The target was the preprotein translocase subunit SecA from Fulvivirga, in a sequence that may represent one domain: MFGLFKSKPELPKVNFKVYKTEVAKYKALAENLREKASDKVLLGCFFKDTEEELNKLLRAANVAVRFTNFTTLEYISNENSFDEVIIGELHPLKSRFYDVVSYYEKSPSIICYTSLDNPFFEQLGGGRLPALMDSLGMDEFEEINHSMVDKAISRAQEKADSKIEVEQLADSLSEWMKLNLPETNS

The starting binder was a helical miniprotein of 94 residues: SEDDDEEAEKFIKVLKKWEEIVQELIEEMEEAEDNEDLIDELLDLIEFVQDIADEFAKKNPKSFNEEIEKIVDEITDKAKKGIKKSKKKKKKKN

Predicted starting complex, target first:
């Protein structure tokens, strides 16, 4: 039954590369950049603390890519289209995340790196995913690749969109969740 | 073979862990006032359990046995029963 109704036409496809931990995420991202870095690759983020970590990563790997922060800067033009757009973290709001994805929809590859050890999954759904992955004996640095994770991301982003009327900006995901986190109502 | 039996035993341990997780979710669902998200999570878990069991059977056909099949069926039935009970309770509310 699952997959029979895969007619979701409007949103561009994003390849979610999901890891158990943030350390594993950044290790995988650094390896990808060392293999594929060029001026045809765009790397972006949403939060200032992620921007700082990505800057450190780029300097340590000695790679050149186009780099931006989608929250604080004007979008870099996709007129000559990038071969690959890499989003270095999730944004909790589906609308904000897919504004970026839609802007770069002409690029043949859009990848988002994320990890399960952040408050996004804990507070908005998918919090049991780490326990399931642990039980499978997956290596900590192994990519998690299952449609259940993609659904959990989508469901969590939709929930966040529905609960937040006026977004308060923040420098980190943790601060963002604290400022915008829906409170439990009884 | 002995290797086939070891692989089956490892997977049975995984399934028993997943059965515990499913049971915890059912209990949480029965106590929650608003359990739509929990029902969705439980449906995803059922699909995940079934998908991984099918993958195991394809990759390890000699290790896939009646005990594995029984545990997968028990997890699936327990979850479906919990969902039906939850929906019945919701219909009886004013």

The site combined a nonpolar patch, around target residues A131, L132, L136 and M148, with polar S135 and H146 and the basic residues R128, K151, R155 and K159. The binder laid its first two helices across it. All structures and outcomes described here were computed from models of the interface, and none was measured. Each trial began from the best design so far, called the parent sequence.

Trial 1 combined I21E, E47R and F48L. In the first helix, I21 had rested against target R128 and A131. In the second, E47 had formed a salt bridge with target K151, and F48 had lain against target L132, M133, H146 and M148. The variant's predicted affinity sank below that of the parent sequence, and no reliable binding geometry emerged. Arginine facing a lysine, a new charge at a packing position and the loss of an aromatic ring were all plausible causes.

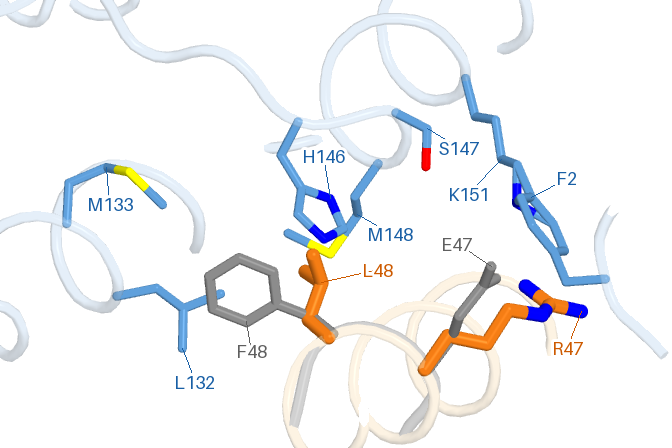
F48L and E47R, laid onto the parent's pose near target L132, H146, M148 and K151, with old side chains in gray, new ones in orange and target residues in blue. Here and below, any dashes link polar atoms that lie close in one sampled model; the text counts only contacts that most of the models share.

Trial 2 made the changes W18M, I21Y and F48T. Besides the contacts of I21 and F48, this involved those of W18, which had covered target L132 and L136 and hydrogen-bonded to S135. So changed, the binder was expected to bind much less strongly. Its position on the target was uncertain, but a small, polar threonine probably made a poor substitute for a phenyl ring on the nonpolar patch.

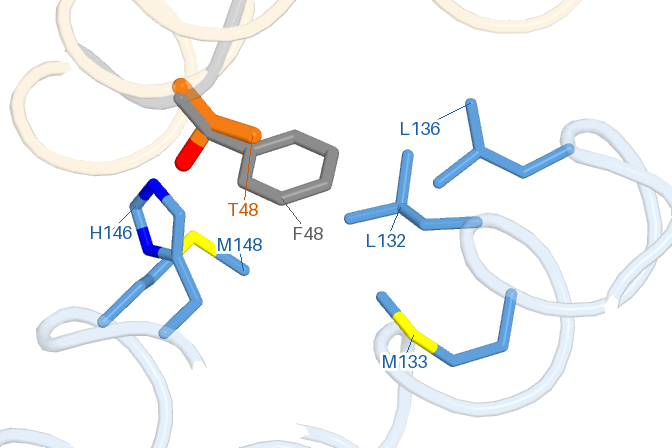
F48T, superimposed on the parent's pose beside target L132, M133, L136, H146 and M148.

Trial 3 introduced K17A, I21V and F48E. K17 had only grazed target S135, while I21 and F48 had both been packed against the site. The modelled interface was far less stable, with no well-defined arrangement. A likely contributor was the cost of stripping water from a glutamate among nonpolar side chains.

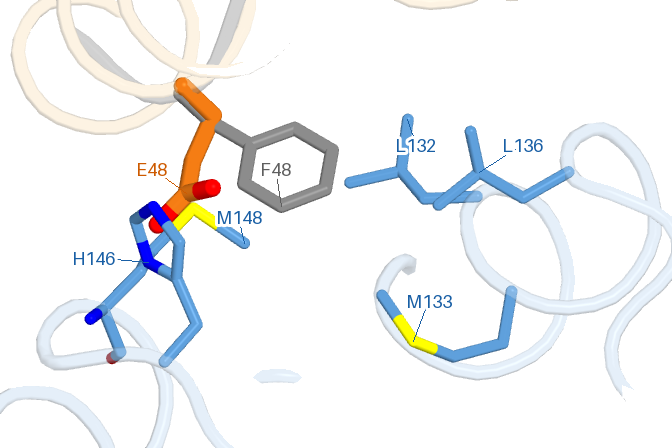
F48E, placed on the parent's pose among target L132, M133, L136, H146 and M148.

Trial 4 joined V14Y to W18M and F48I. V14, a helical turn from W18, had touched target S135 and L136, so all three positions had faced the nonpolar patch. The prediction was a loss of binding, and the new contacts could not be assigned. Methionine and isoleucine remained hydrophobic, which suggested a problem of shape, either there or at the larger tyrosine.

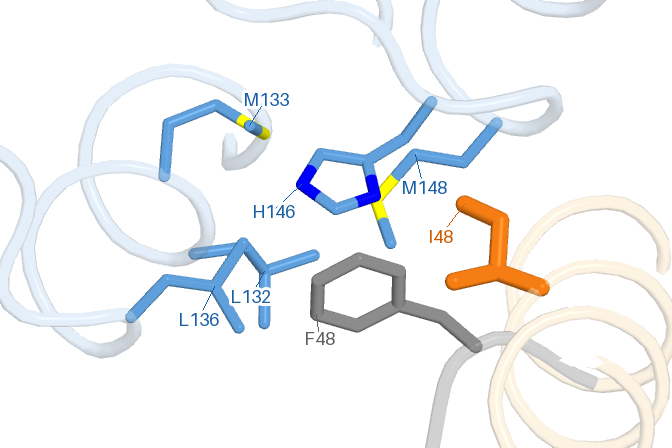
F48I with target L132, M133, L136, H146 and M148.

Trial 5 comprised V14Y, I21V and I52F. V14 had met target S135 and L136, I21 had met R128 and A131, and I52 had leaned on H146. Computed affinity fell below the parent's, and the complex could not be modelled with confidence. Since F48 was intact, crowding by the added rings or reduced packing at position 21 may have been responsible.

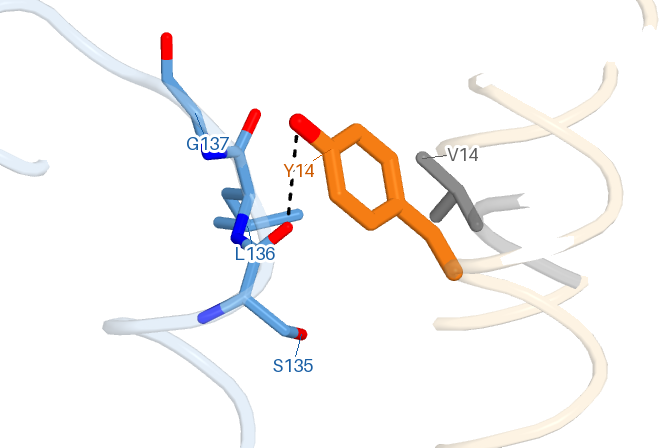
V14Y beside target S135, L136 and G137.

Trial 6 made the changes L25R, D40G and E47Q. L25 had lain along target R128, D40 had rested on R155, and E47 had paired with K151. The binder was predicted to hold the target less strongly, and its placement was unresolved. Each change made the binder less negative opposite a basic residue, a plausible penalty, and glycine may also have loosened the second helix.

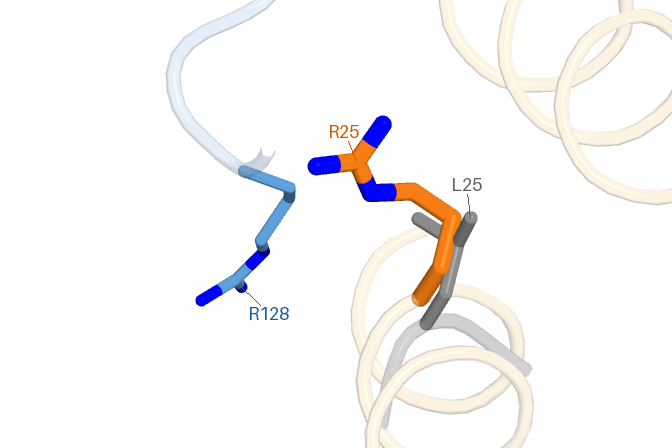
L25R beside target R128.

Trial 7 altered the second helix with E41D, L45F and E47K. E41 and E47 had formed salt bridges with target R128 and K151, respectively, and L45 had touched L132. The interface was computed to be less stable, and no dependable pose was found. As in trial 1, a positive charge at position 47 may have repelled target K151, although the shorter acid and the bulkier ring could also have contributed.

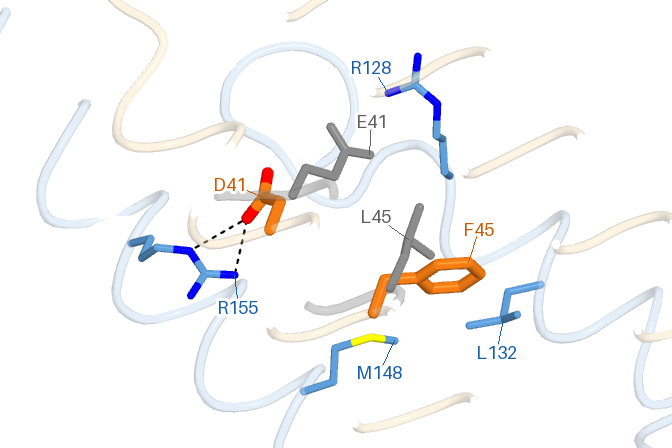
E41D and L45F with target R128, L132, M148 and R155.

Trial 8 combined W18I, Q23D and E28D. W18 had spanned target L132, S135 and L136, Q23 had made no lasting contact, and E28 had paired with target R128. The prediction was essentially no change in binding, and the starting design remained the parent sequence. D28 kept the salt bridge, while I18 touched only target L132. Binder V14 also lost contact with target S135, and F48 with target M133. The tryptophan's bulk and hydrogen bond thus appeared dispensable in this setting.

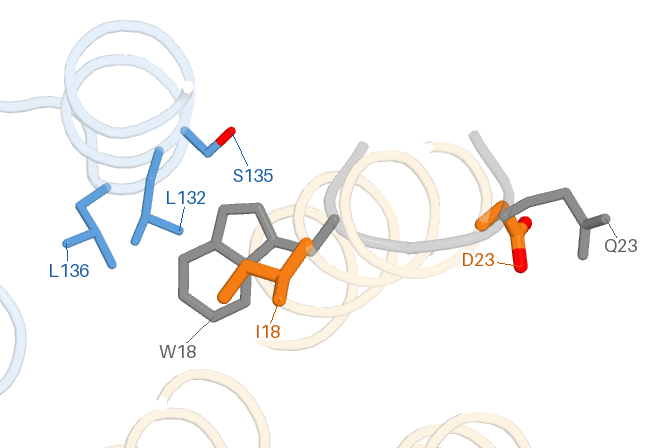
W18I and Q23D, shown with target L132, S135 and L136.

Trial 9 brought together V14S, W18I and L25I along the first helix. V14 had packed against target S135 and L136, W18 against L132 and L136, and L25 against R128. Predicted affinity rose far above the parent's, and all three changes were carried forward. S14 hydrogen-bonded to the backbone of target S135, I18 met L132, and I25 stayed on R128. Binder I21 drew away from target R128, and F48 from target M133. Because W18I had brought no net gain in trial 8, the serine's new bond was an attractive explanation, but its effect was not isolated.

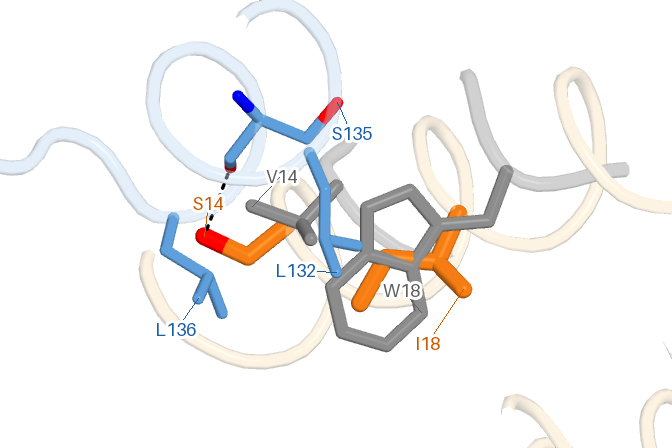
W18I and V14S against target L132, S135 and L136.

Trial 10 applied I25A, F48A and D51Q to the new parent sequence. There I25 had touched target R128, F48 had reached L132, L136, H146 and M148, and D51 had hydrogen-bonded to H146. The variant was expected to bind much more weakly. A25 still met target R128, but A48 reached only M148, and Q51 bonded to S147 instead. Binder I52 gained contact with target L136, while D44 lost its packing against target M148. Removing the ring probably left much of the nonpolar patch uncovered.

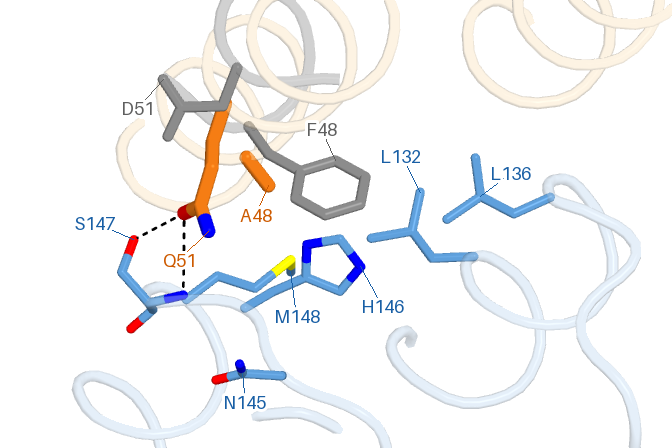
F48A and D51Q with target L132, L136, H146, S147 and M148.

Trial 11 introduced E24S, E28D and K70D. Only E28 had engaged the target steadily, through its salt bridge with R128; E24 lay a turn away, and K70 was in the third helix. The modelled interface was more stable, and this variant became the parent sequence. D28 preserved the bridge, S24 brushed target R128, and binder I21 regained its contact with that arginine. Shorter side chains may have let R128 settle against the helix, though E28D had also been part of the neutral trial 8. The contacts suggested no role for D70.

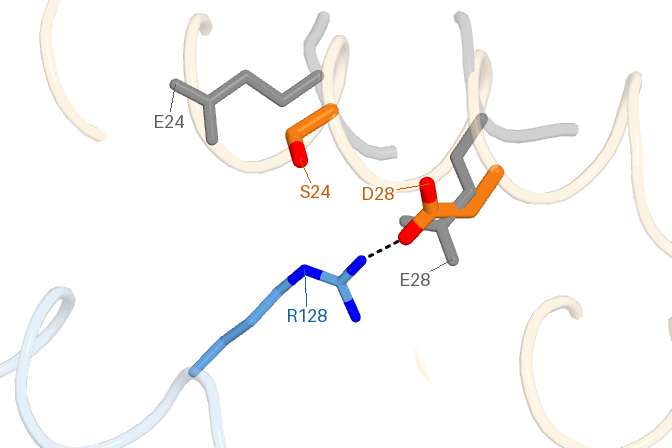
E28D and E24S beside target R128.

Trial 12 combined K17F, I21M and F48H. In the parent, K17 had rested on target S135, I21 on R128, A131 and L132, and F48 on the nonpolar patch and H146. The computed result was a large loss of binding, with no trustworthy geometry. Histidine kept a ring at position 48, but a smaller and more polar one that probably suited the patch less well. The first-helix changes may have added to the cost.

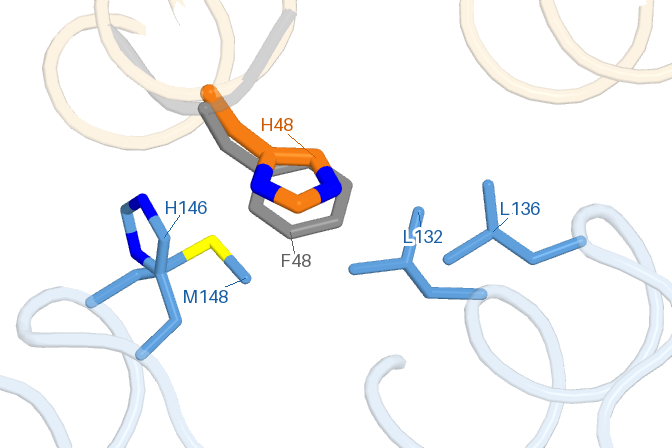
F48H, overlaid on the parent's pose with target L132, L136, H146 and M148.

Trial 13 made the changes I25L, D40A and A53V. I25 had packed against target R128 and D40 against R155, whereas A53 had had no steady partner on the target. Predicted affinity climbed above the parent's, and the three changes were kept. The restored L25 and the new A40 met the same arginines as before, and V53 stayed off the interface, so the contacts did not explain the gain. Leucine and alanine favor helices more than isoleucine and aspartate do, which may have helped.

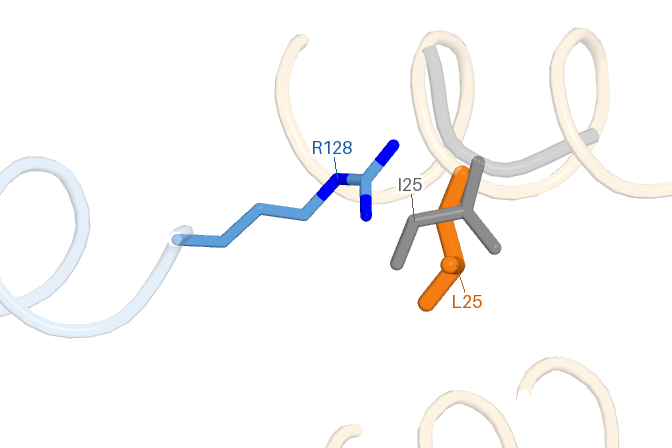
I25L beside target R128.

Trial 14 comprised S14F, L25Q and D51Y. S14 and D51 had hydrogen-bonded to the target, at the S135 backbone and at H146 respectively, and L25 had flanked target R128. With these changes the binder was predicted to bind far less strongly, and it could not be placed reliably. Phenylalanine could not supply the serine's bond, and the result echoed the losses that accompanied tyrosine at position 14, although all three changes could have mattered.

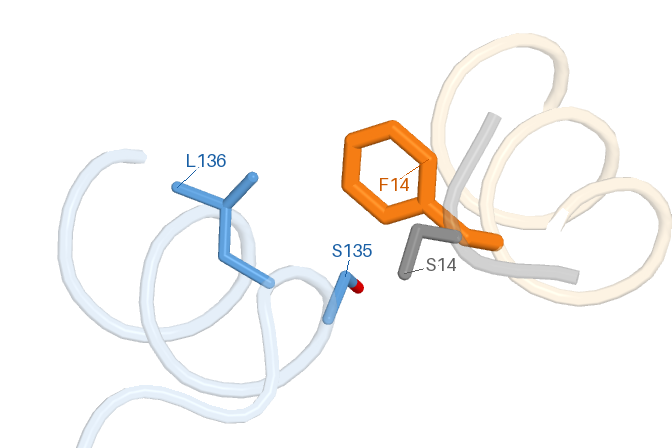
S14F next to target S135 and L136.

Trial 15 combined S24A, D28S and F48A. S24 had lightly touched target R128, D28 had paired with it, and F48 had covered L132, L136, H146 and M148. The interface was computed to be much less stable, and its geometry was unclear. The loss of the ring, as in trial 10, was a likely cause, perhaps compounded by the removal of a charged partner for target R128.

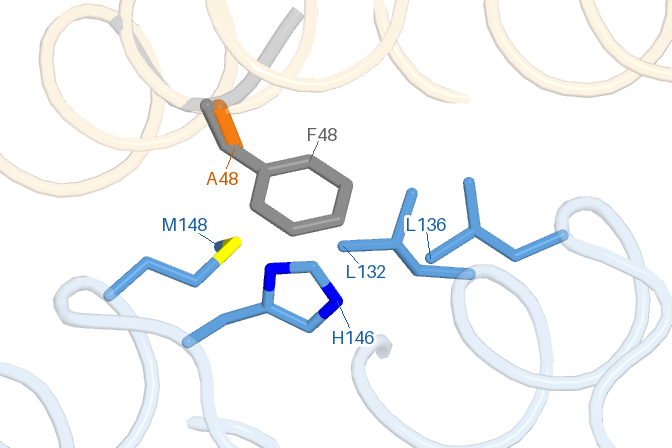
F48A with target L132, L136, H146 and M148.

Trial 16 introduced E20K, L25I and F48M. E20 had made no persistent contact, L25 had lain against target R128, and F48 had occupied the nonpolar patch. The prediction was a loss of binding. I25 and M48 reached the same target residues as their predecessors, and K20 stayed clear, so the contacts alone gave no reason. A flexible methionine may have filled the space less well than a rigid ring, and the other changes reversed part of trial 13 and made the binder less negative.

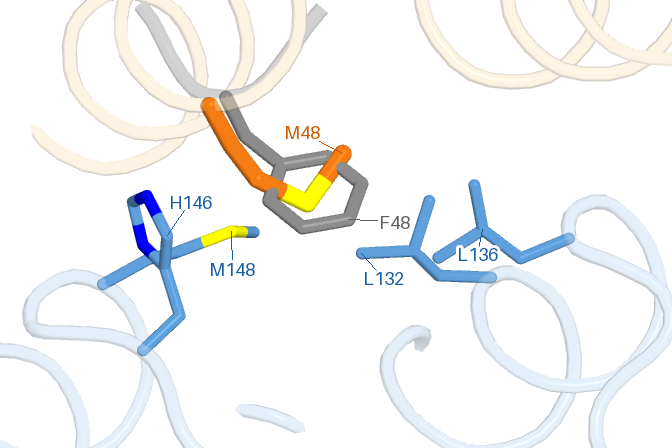
F48M with target L132, L136, H146 and M148.

The best design was therefore that of trial 13, which was predicted to bind far better than the start, through a confidently modelled interface. It carried V14S, W18I, E24S, E28D, D40A, A53V and K70D: SEDDDEEAEKFIKSLKKIEEIVQSLIEDMEEAEDNEDLIAELLDLIEFVQDIVDEFAKKNPKSFNEEIEDIVDEITDKAKKGIKKSKKKKKKKN

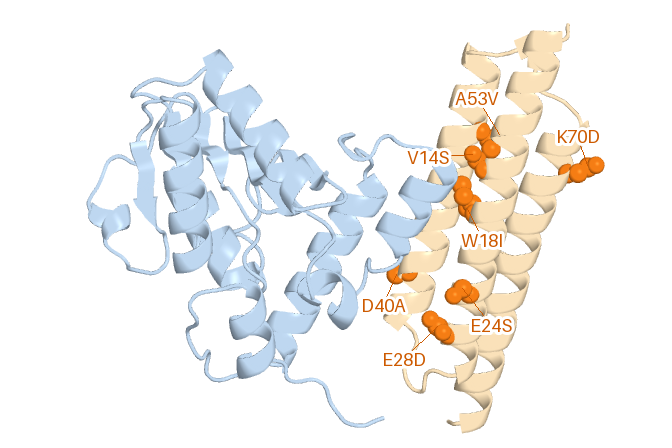
The whole final complex, with the target in pale blue, the binder in pale orange and side chains that differ from the start as orange spheres.

Taken together, the predictions favored a hydrophobic center in which binder I18, I21, L45 and F48 gathered around target L132, with F48 extending to L136, H146 and M148. Every variant lacking F48 fared worse. The loss was clear with leucine, isoleucine or methionine and large with alanine, threonine, glutamate or histidine, although other changes were always present.

Around that center, the models favored acidic binder residues opposite the target's basic ones: D28 and E41 for R128, D44 for K151 and R155, E47 for K151, and D37 for K159. Nonpolar L25 and A40 lay along target R128 and R155, while S14 and D51 supplied hydrogen bonds to the target's S135 backbone and H146. With the caution that no change was tested alone, the predictions argued against aromatic bulk at binder position 14, replacement of I21, polar or basic residues at 25, positive charge at 47 and, most consistently, giving up the phenylalanine at 48.